User: The target is the integrase zinc-binding domain-containing protein of Sesamum latifolium.

Target sequence: MGEPWFADFANFLAGKVIPSHLSYQQRKRFFSDIKYYLWDEPYLYKQCGNGMVRRCVSEEEIQSILGFCHDREVGGQHGGAKTAAKVLQCGFYWPSLFKDAHKVQQQFSRVGFTLDKPKDSP

Starting nanobody, numbered sequentially: DVQLQESGGGLVQAGGSLRLSCAASGSILSLALIGWWRQAPGKEREFVARISKRGSILLADSVKGRFTISIDSAENTLALQMNRLKPEDTAVYYCFAFRGQNYWGQGTQVTVSS

Predicted complex (target, then binder):
């Protein structure tokens, strides 16, 4: 059972649990970053710079969302940037989304493809 | 569905003060966040201040020490007290809320003359 990348944020915002495994510098960064995260049960959201609030996505969902957004690009011109833009347009966020969108374009492999519909975003 | 209505905008001289209000449909305390953004002509909309459901306040660096954000739960309104206003604060100010999706008011104009 792996914890999602946002687990410390969600645990703190939902239950006031301060992560114990962070170094001093990591704790400073954590408390700086947490200002932009919002807990709205059952999901964690991030407030982005353009005013949009997007759902934080766990690693389990990333490949399904990337595949969904990649497959729905039309016009024949594809690219990691267009897939990433679609992910953002759908209201999803994770820290490496641009890197992951470009990697999907390079490797184009659908591991055990069962496309889960992304949960409704704000 | 959340409906937001701003009021209190206007013309004010530099160094002056202005207080904006935002009325929300339904309970303001049920929102994951409520706050203020602004947009000056020719610029992108920028964050000003917000309060989260848990009471956490965040202010943009450009307004810290000058602006105060608060909720009046009895009146079900959000307020932005703006002190020591500068011409750079001239913008349309939007009330913003989040609960499952983004909600925006229509905006109220704030003009700060030198």
């Amino acid at each position: 059972m792996g914890e999602p990348w946002f687990a410390d944020f969600a645990n703190f915002l939902a239950g006031k649990v301060i992560p114990s495994h962070l170094s001093y510098q990591q704790r400073k960064r954590f408390f700086s970053d947490i200002k932009y995260y919002l807990w709205d049960e059952p999901y964690l959201y991030k407030q982005c710079g353009n005013g949009m609030v997007r759902r934080c996505v766990s690693e389990e969902e990333i490949q399904s969302i990337l595949g969904f957004c990649h497959d729905r690009e039309v016009g024949g011109q594809h690219g990691g940037a267009k897939t990433a833009a679609k992910v953002l347009q759908c209201g999803f966020y994770w820290p490496s989304l641009f890197k992951d969108a470009h990697k999907v374009q390079q490797q184009f492999s659908r591991v055990g493809f069962t496309l889960d519909k992304p949960k409704d975003s704000p | 569905d959340v409906q937001l209505q701003e009021s209190g905008g206007g013309l004010v001289q530099a160094g002056g003060s202005l207080r904006l209000s935002c009325a929300a449909s339904g309970s303001i305390l049920s929102l994951a966040l409520i706050g203020w953004w602004r947009q000056a002509p020719g610029k992108e909309r920028e964050f000003v201040a917000r309060i989260s459901k848990r009471g956490s306040i965040l202010l943009a660096d450009s307004v810290k020490g000058r602006f105060t954000i608060s909720i009046d739960s009895a009146e079900n309104t959000l307020a932005l007290q703006m002190n020591r206003l500068k011409p750079e604060d001239t913008a349309v100010y939007y009330c913003f809320a989040f609960r499952g999706q983004n909600y925006w008011g229509q905006g109220t104009q704030v003009t700060v003359s030198s």

Advisor: All structures and outcomes here are model predictions, untested by experiment.

User: What happens if the binder's CDR3 takes phenylalanine 98 to tyrosine and asparagine 102 to phenylalanine?

Advisor: The candidate scores below the starting design, which remains the template. Phe98 rests against target Tyr45 and Val53, while Asn102 only grazes target Met52 and Val53. The candidate cannot be placed reliably, so its contacts are unknown.

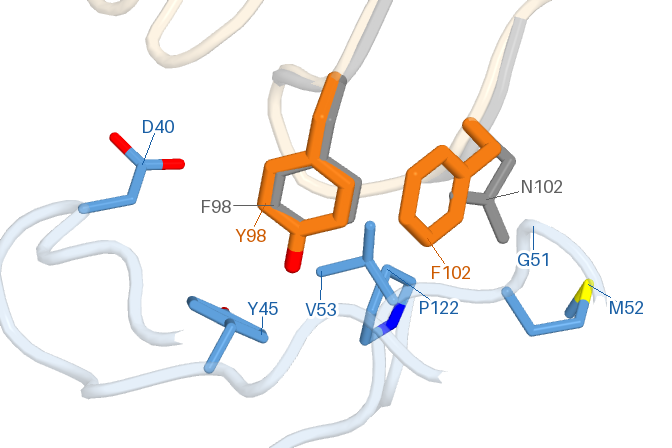
Phenylalanine 98 to tyrosine and asparagine 102 to phenylalanine, overlaid on the template's pose near target Tyr45, Met52 and Val53, with old side chains gray, new ones orange and target residues blue. In every panel, a dashed line is a polar contact in that particular model; the discussion ignores those that don't recur across predictions.

User: And arginine 50 to tyrosine with arginine 99 to lysine?

Advisor: These are predicted to be harmful, and the binding mode becomes uncertain. In the template, CDR2's Arg50 hydrogen-bonds to the backbone of target Lys35, whereas CDR3's Arg99 just brushes target Asp40. Tyrosine may be unable to reproduce that bond.

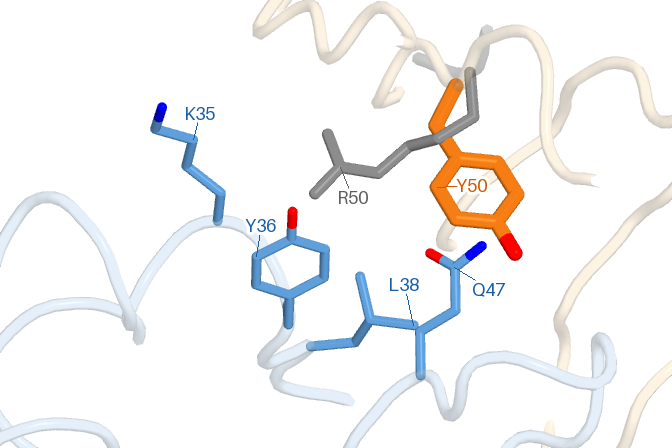
Arginine 50 to tyrosine, overlaid on the template's pose near target Lys35 and Gln47.

User: What about arginine 54 to tryptophan and leucine 58 to isoleucine, in CDR2?

Advisor: The pair is predicted to be tolerated, scoring about level, so the template stays. Trp54 still touches target Leu13 and removes a positive charge near target Lys16, but loses arginine's bond to the Leu13 backbone. Ile58 adds target Lys35 to the existing Tyr36 contact, while binder Phe96 leaves target Val53. Gains and losses may cancel.

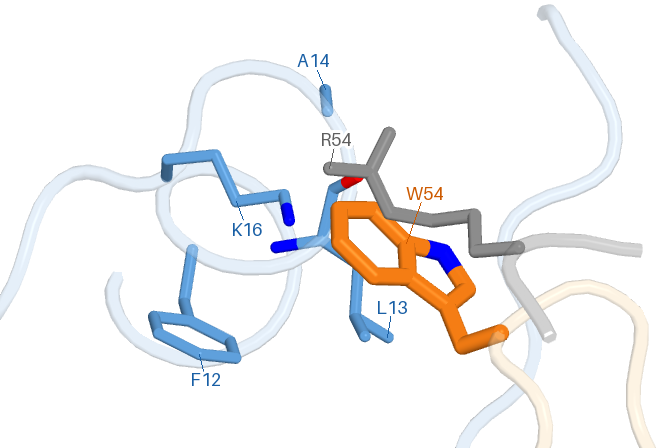
Arginine 54 to tryptophan beside target Leu13 and Lys16.

User: How about leucine 33 to methionine with arginine 54 to asparagine?

Advisor: This candidate scores far above the template and replaces it. In CDR1, Met33 keeps the contact with target Leu38 and also reaches target Gln47. Neutral Asn54 stays against target Leu13, losing the backbone bond but plausibly relieving repulsion from target Lys16. Charge removal may not be the whole explanation, since the Trp54 candidate shares it without gaining.

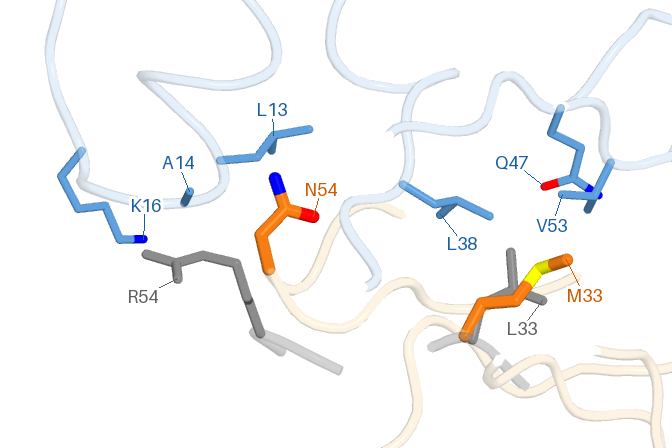
Leucine 33 to methionine and arginine 54 to asparagine, with target Leu13, Lys16, Leu38 and Gln47.

User: What do serine 52 to methionine and serine 56 to tyrosine do?

Advisor: They are predicted to be damaging. In CDR2, Ser52 hardly reaches target Leu38, whereas Met52 lies against target Tyr36, Tyr37 and Leu38. Tyr56 adds target Ile34 to serine's Lys35 contact. However, binder Met33 loses target Leu38, so the added bulk may displace useful packing.

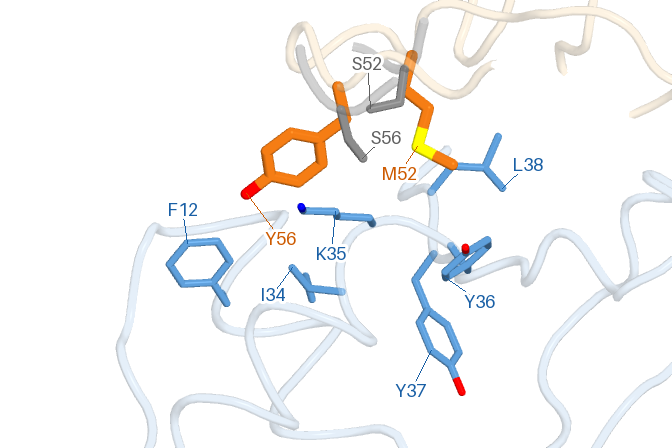
Serine 52 to methionine and serine 56 to tyrosine along target Ile34 to Leu38.

User: And alanine 32 to valine with leucine 58 to asparagine?

Advisor: The result scores below the template. CDR1's Val32 meets target Asp40 as alanine does, but polar Asn58 gives up leucine's packing against target Tyr36. The binder shifts, and its Lys53 gains a salt bridge to Asp40 while its Gly100 loses a backbone bond to that residue.

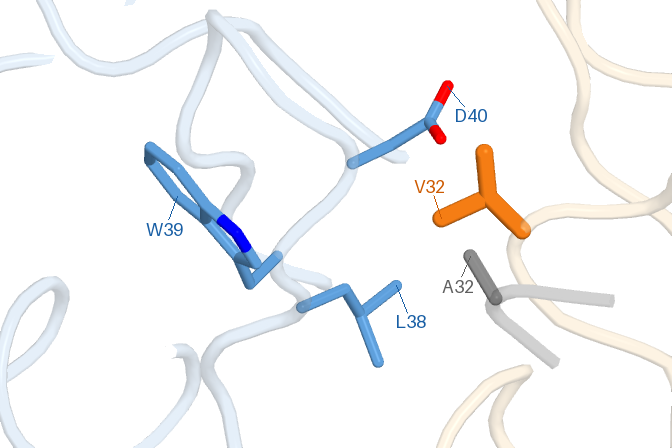
Alanine 32 to valine near target Trp39 and Asp40.

User: What about phenylalanine 98 to methionine and arginine 99 to tyrosine?

Advisor: These are predicted to be very harmful, leaving no dependable pose. Binder Arg99 makes little contact to begin with, but flexible methionine may be a poor substitute for the flat ring against target Tyr45 and Val53.

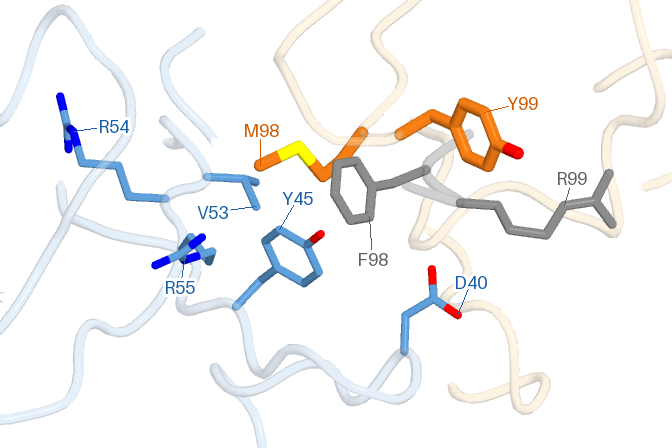
Phenylalanine 98 to methionine and arginine 99 to tyrosine near target Asp40, Tyr45 and Val53.

User: Suppose we take arginine 50 to phenylalanine and serine 56 to glycine?

Advisor: The candidate scores far below the template, with its placement unresolved. Arg50 here bonds to target Gln47 as well as the Lys35 backbone, and phenylalanine's ring can make neither bond. Glycine also removes the binder's serine side chain beside Lys35.

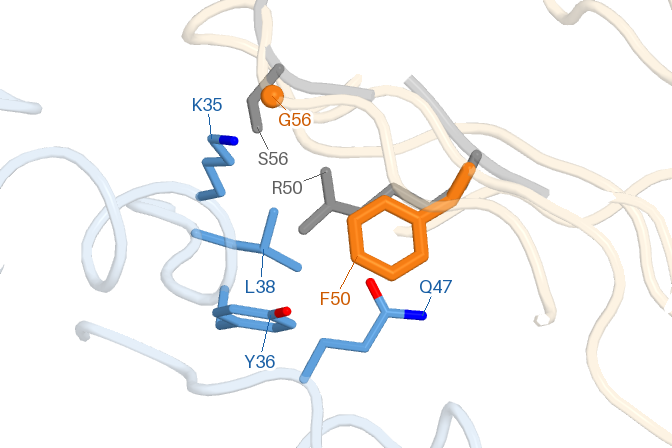
Arginine 50 to phenylalanine and serine 56 to glycine, overlaid on the template's pose near target Lys35 and Gln47.

User: And arginine 99 to serine with glycine 100 to tryptophan?

Advisor: Together they are predicted to be severely damaging, and no convincing complex emerges. Arg99 only skims target Asp40, but Gly100 bonds to it through the binder's backbone. Glycine permits loop shapes that tryptophan may disfavor.

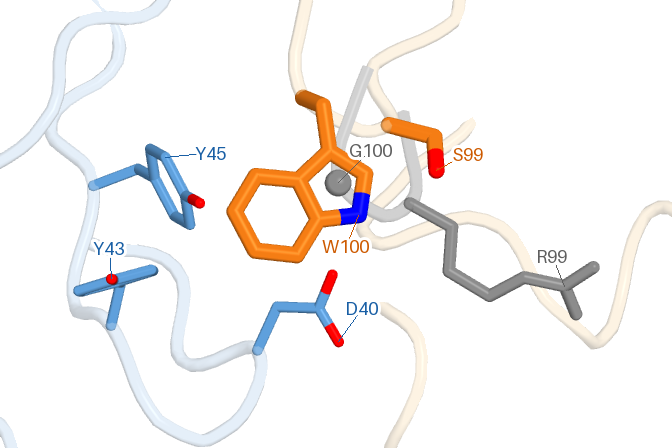
Arginine 99 to serine and glycine 100 to tryptophan near target Asp40, Tyr43 and Tyr45.

User: How do alanine 32 to arginine and asparagine 54 to methionine fare?

Advisor: They score far below the template. Ala32 sits against target Asp40 and Asn54 against target Leu13. Arginine might seem to suit the acid, yet could be too large there. With no trustworthy pose, the cause stays open.

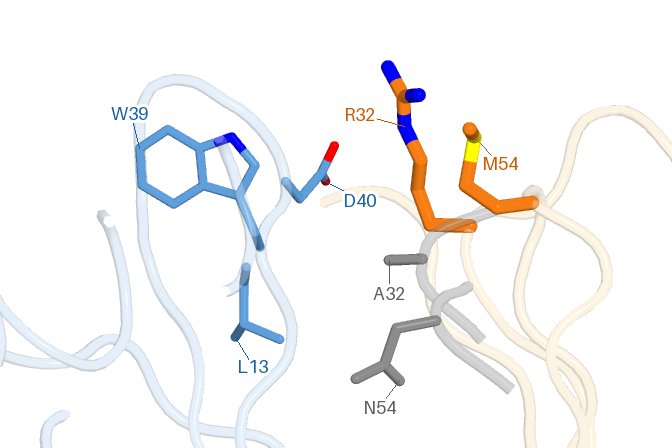
Alanine 32 to arginine and asparagine 54 to methionine, with target Leu13 and Asp40.

User: What about leucine 58 to tryptophan and arginine 99 to tyrosine?

Advisor: This combination is predicted to be harmful. Trp58 trades target Tyr36 for Ile34 and Lys35, and Tyr99 finds no lasting partner. The binder moves and its Gly100 loses the bond to target Asp40, perhaps as the larger ring is accommodated.

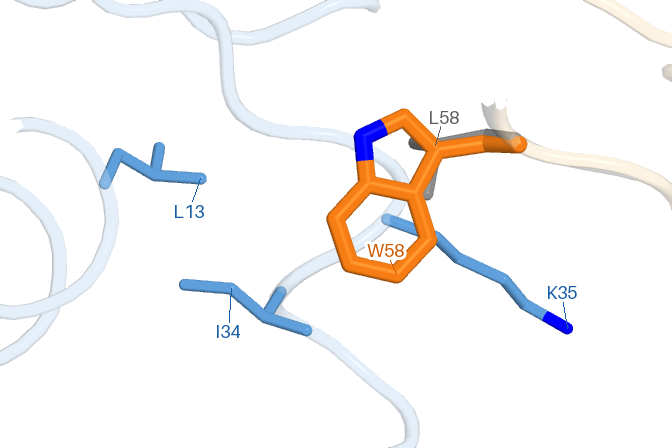
Leucine 58 to tryptophan near target Ile34 and Lys35, with the template overlaid on the new pose.

User: And methionine 33 to alanine with lysine 53 to arginine?

Advisor: The pair is predicted to be advantageous and becomes the template. Ala33 lets go of target Gln47 but keeps Leu38. In CDR2, Lys53 has no consistent partner, whereas Arg53 bonds to the backbone of target Trp39 and forms a salt bridge with target Asp40. Arginine's broad charged tip could serve both, though neither mutation is assessed alone.

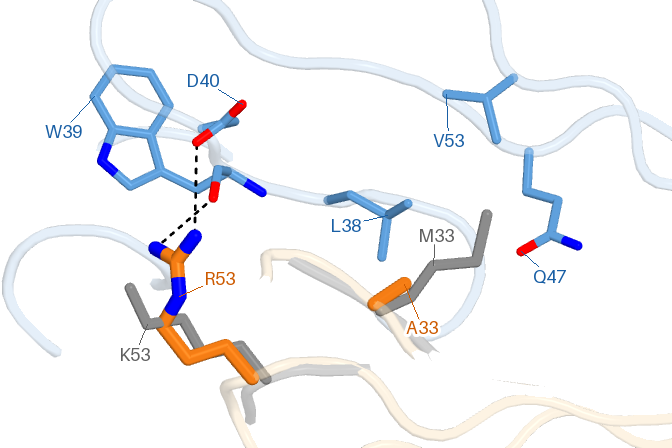
Methionine 33 to alanine and lysine 53 to arginine beside target Leu38, Trp39 and Asp40.

User: What follows from serine 52 to glutamate and phenylalanine 98 to valine?

Advisor: The prediction is strongly damaging, with no settled pose. Valine may be too short to cover target Tyr45 and Val53, and glutamate brings a charge near hydrophobic target Leu38, which serine scarcely touches.

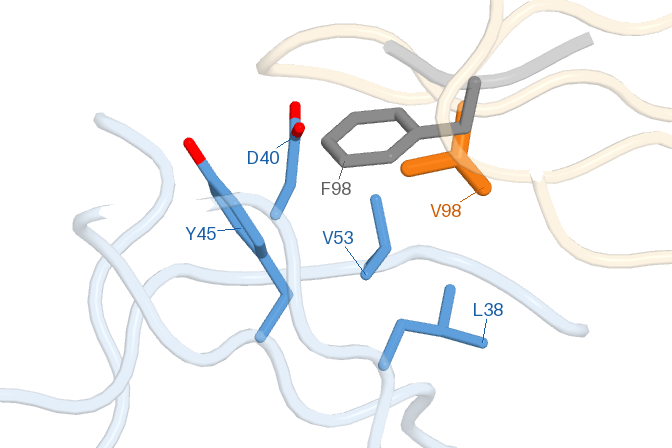
Phenylalanine 98 to valine near target Tyr45 and Val53.

User: How about leucine 58 to isoleucine and phenylalanine 98 to tryptophan?

Advisor: This candidate scores below the template. Trp98 keeps target Tyr45 and Val53, adds Leu38 and bonds to Asp40, while Ile58 keeps target Lys35 but loses Tyr36. Since Ile58 also appears in a tolerated pair, these contacts give no clear explanation.

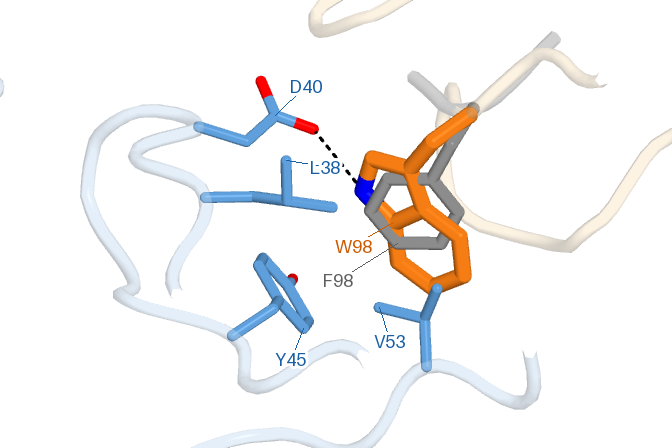
Phenylalanine 98 to tryptophan among target Leu38, Asp40, Tyr45 and Val53.

User: And serine 56 to phenylalanine with arginine 99 to histidine?

Advisor: These are predicted to be helpful, and the template adopts both. Ser56 only grazes target Lys35, whereas Phe56 nestles against target Phe12, Leu13, Ile34 and Lys35, a largely hydrophobic patch suited to its ring. His99 turns a marginal contact with target Asp40 into a hydrogen bond. Either or both could account for the gain.

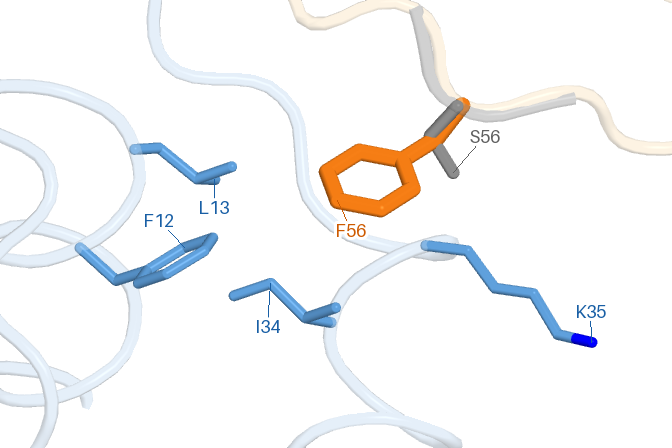
Serine 56 to phenylalanine among target Phe12, Leu13, Ile34 and Lys35.

User: What about serine 52 to arginine and glycine 100 to glutamate?

Advisor: They score far below the template, which stands. Arg52 gains backbone bonds to target Ile34 and Tyr37 and presses against Leu38, but binder Asn54 and Phe56 both lose target Leu13. Glu100 keeps the backbone bond to target Asp40 while bringing a like charge nearby. Crowding or repulsion may outweigh the new bonds.

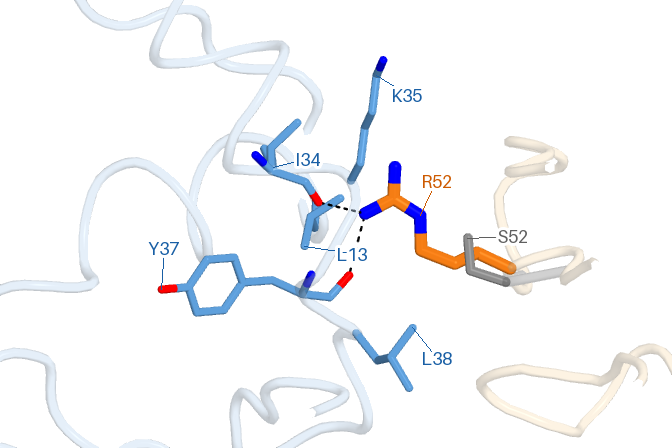
Serine 52 to arginine near target Ile34, Tyr37 and Leu38.

User: Which design comes out best, and what does this target want?

Advisor: The template carrying Ala33, Arg53, Asn54, Phe56 and His99 scores far above the start, with a confidently predicted interface.

Its sequence is: DVQLQESGGGLVQAGGSLRLSCAASGSILSLAAIGWWRQAPGKEREFVARISRNGFILLADSVKGRFTISIDSAENTLALQMNRLKPEDTAVYYCFAFHGQNYWGQGTQVTVSS

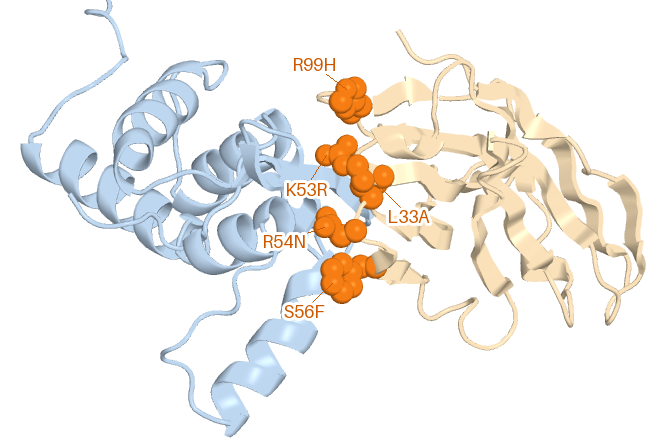
The final complex, with the target pale blue, the binder pale orange and side chains that differ from the start as orange spheres.

Because the mutations come in pairs, individual preferences are inferences. The predictions favor binder Phe56 on the target's Phe12, Leu13 and Ile34 patch, Leu58 against target Tyr36, and Phe98 against target Tyr45 and Val53. Alanine suffices at binder position 33 beside target Leu38, and the framework's Trp37 and Phe47 rest on target Gly51.

For polar contacts, they favor binder Arg50 bonding to target Lys35 and Gln47, Arg53 to the target's Trp39 backbone, and neutral Asn54 to its Leu13 backbone. Target Asp40 is best met by small Ala32, His99 and the backbone of Gly100.

They disfavor replacing binder Arg50 or Phe98, enlarging Ala32, Ser52 or Gly100, and adding contacts at the expense of existing ones.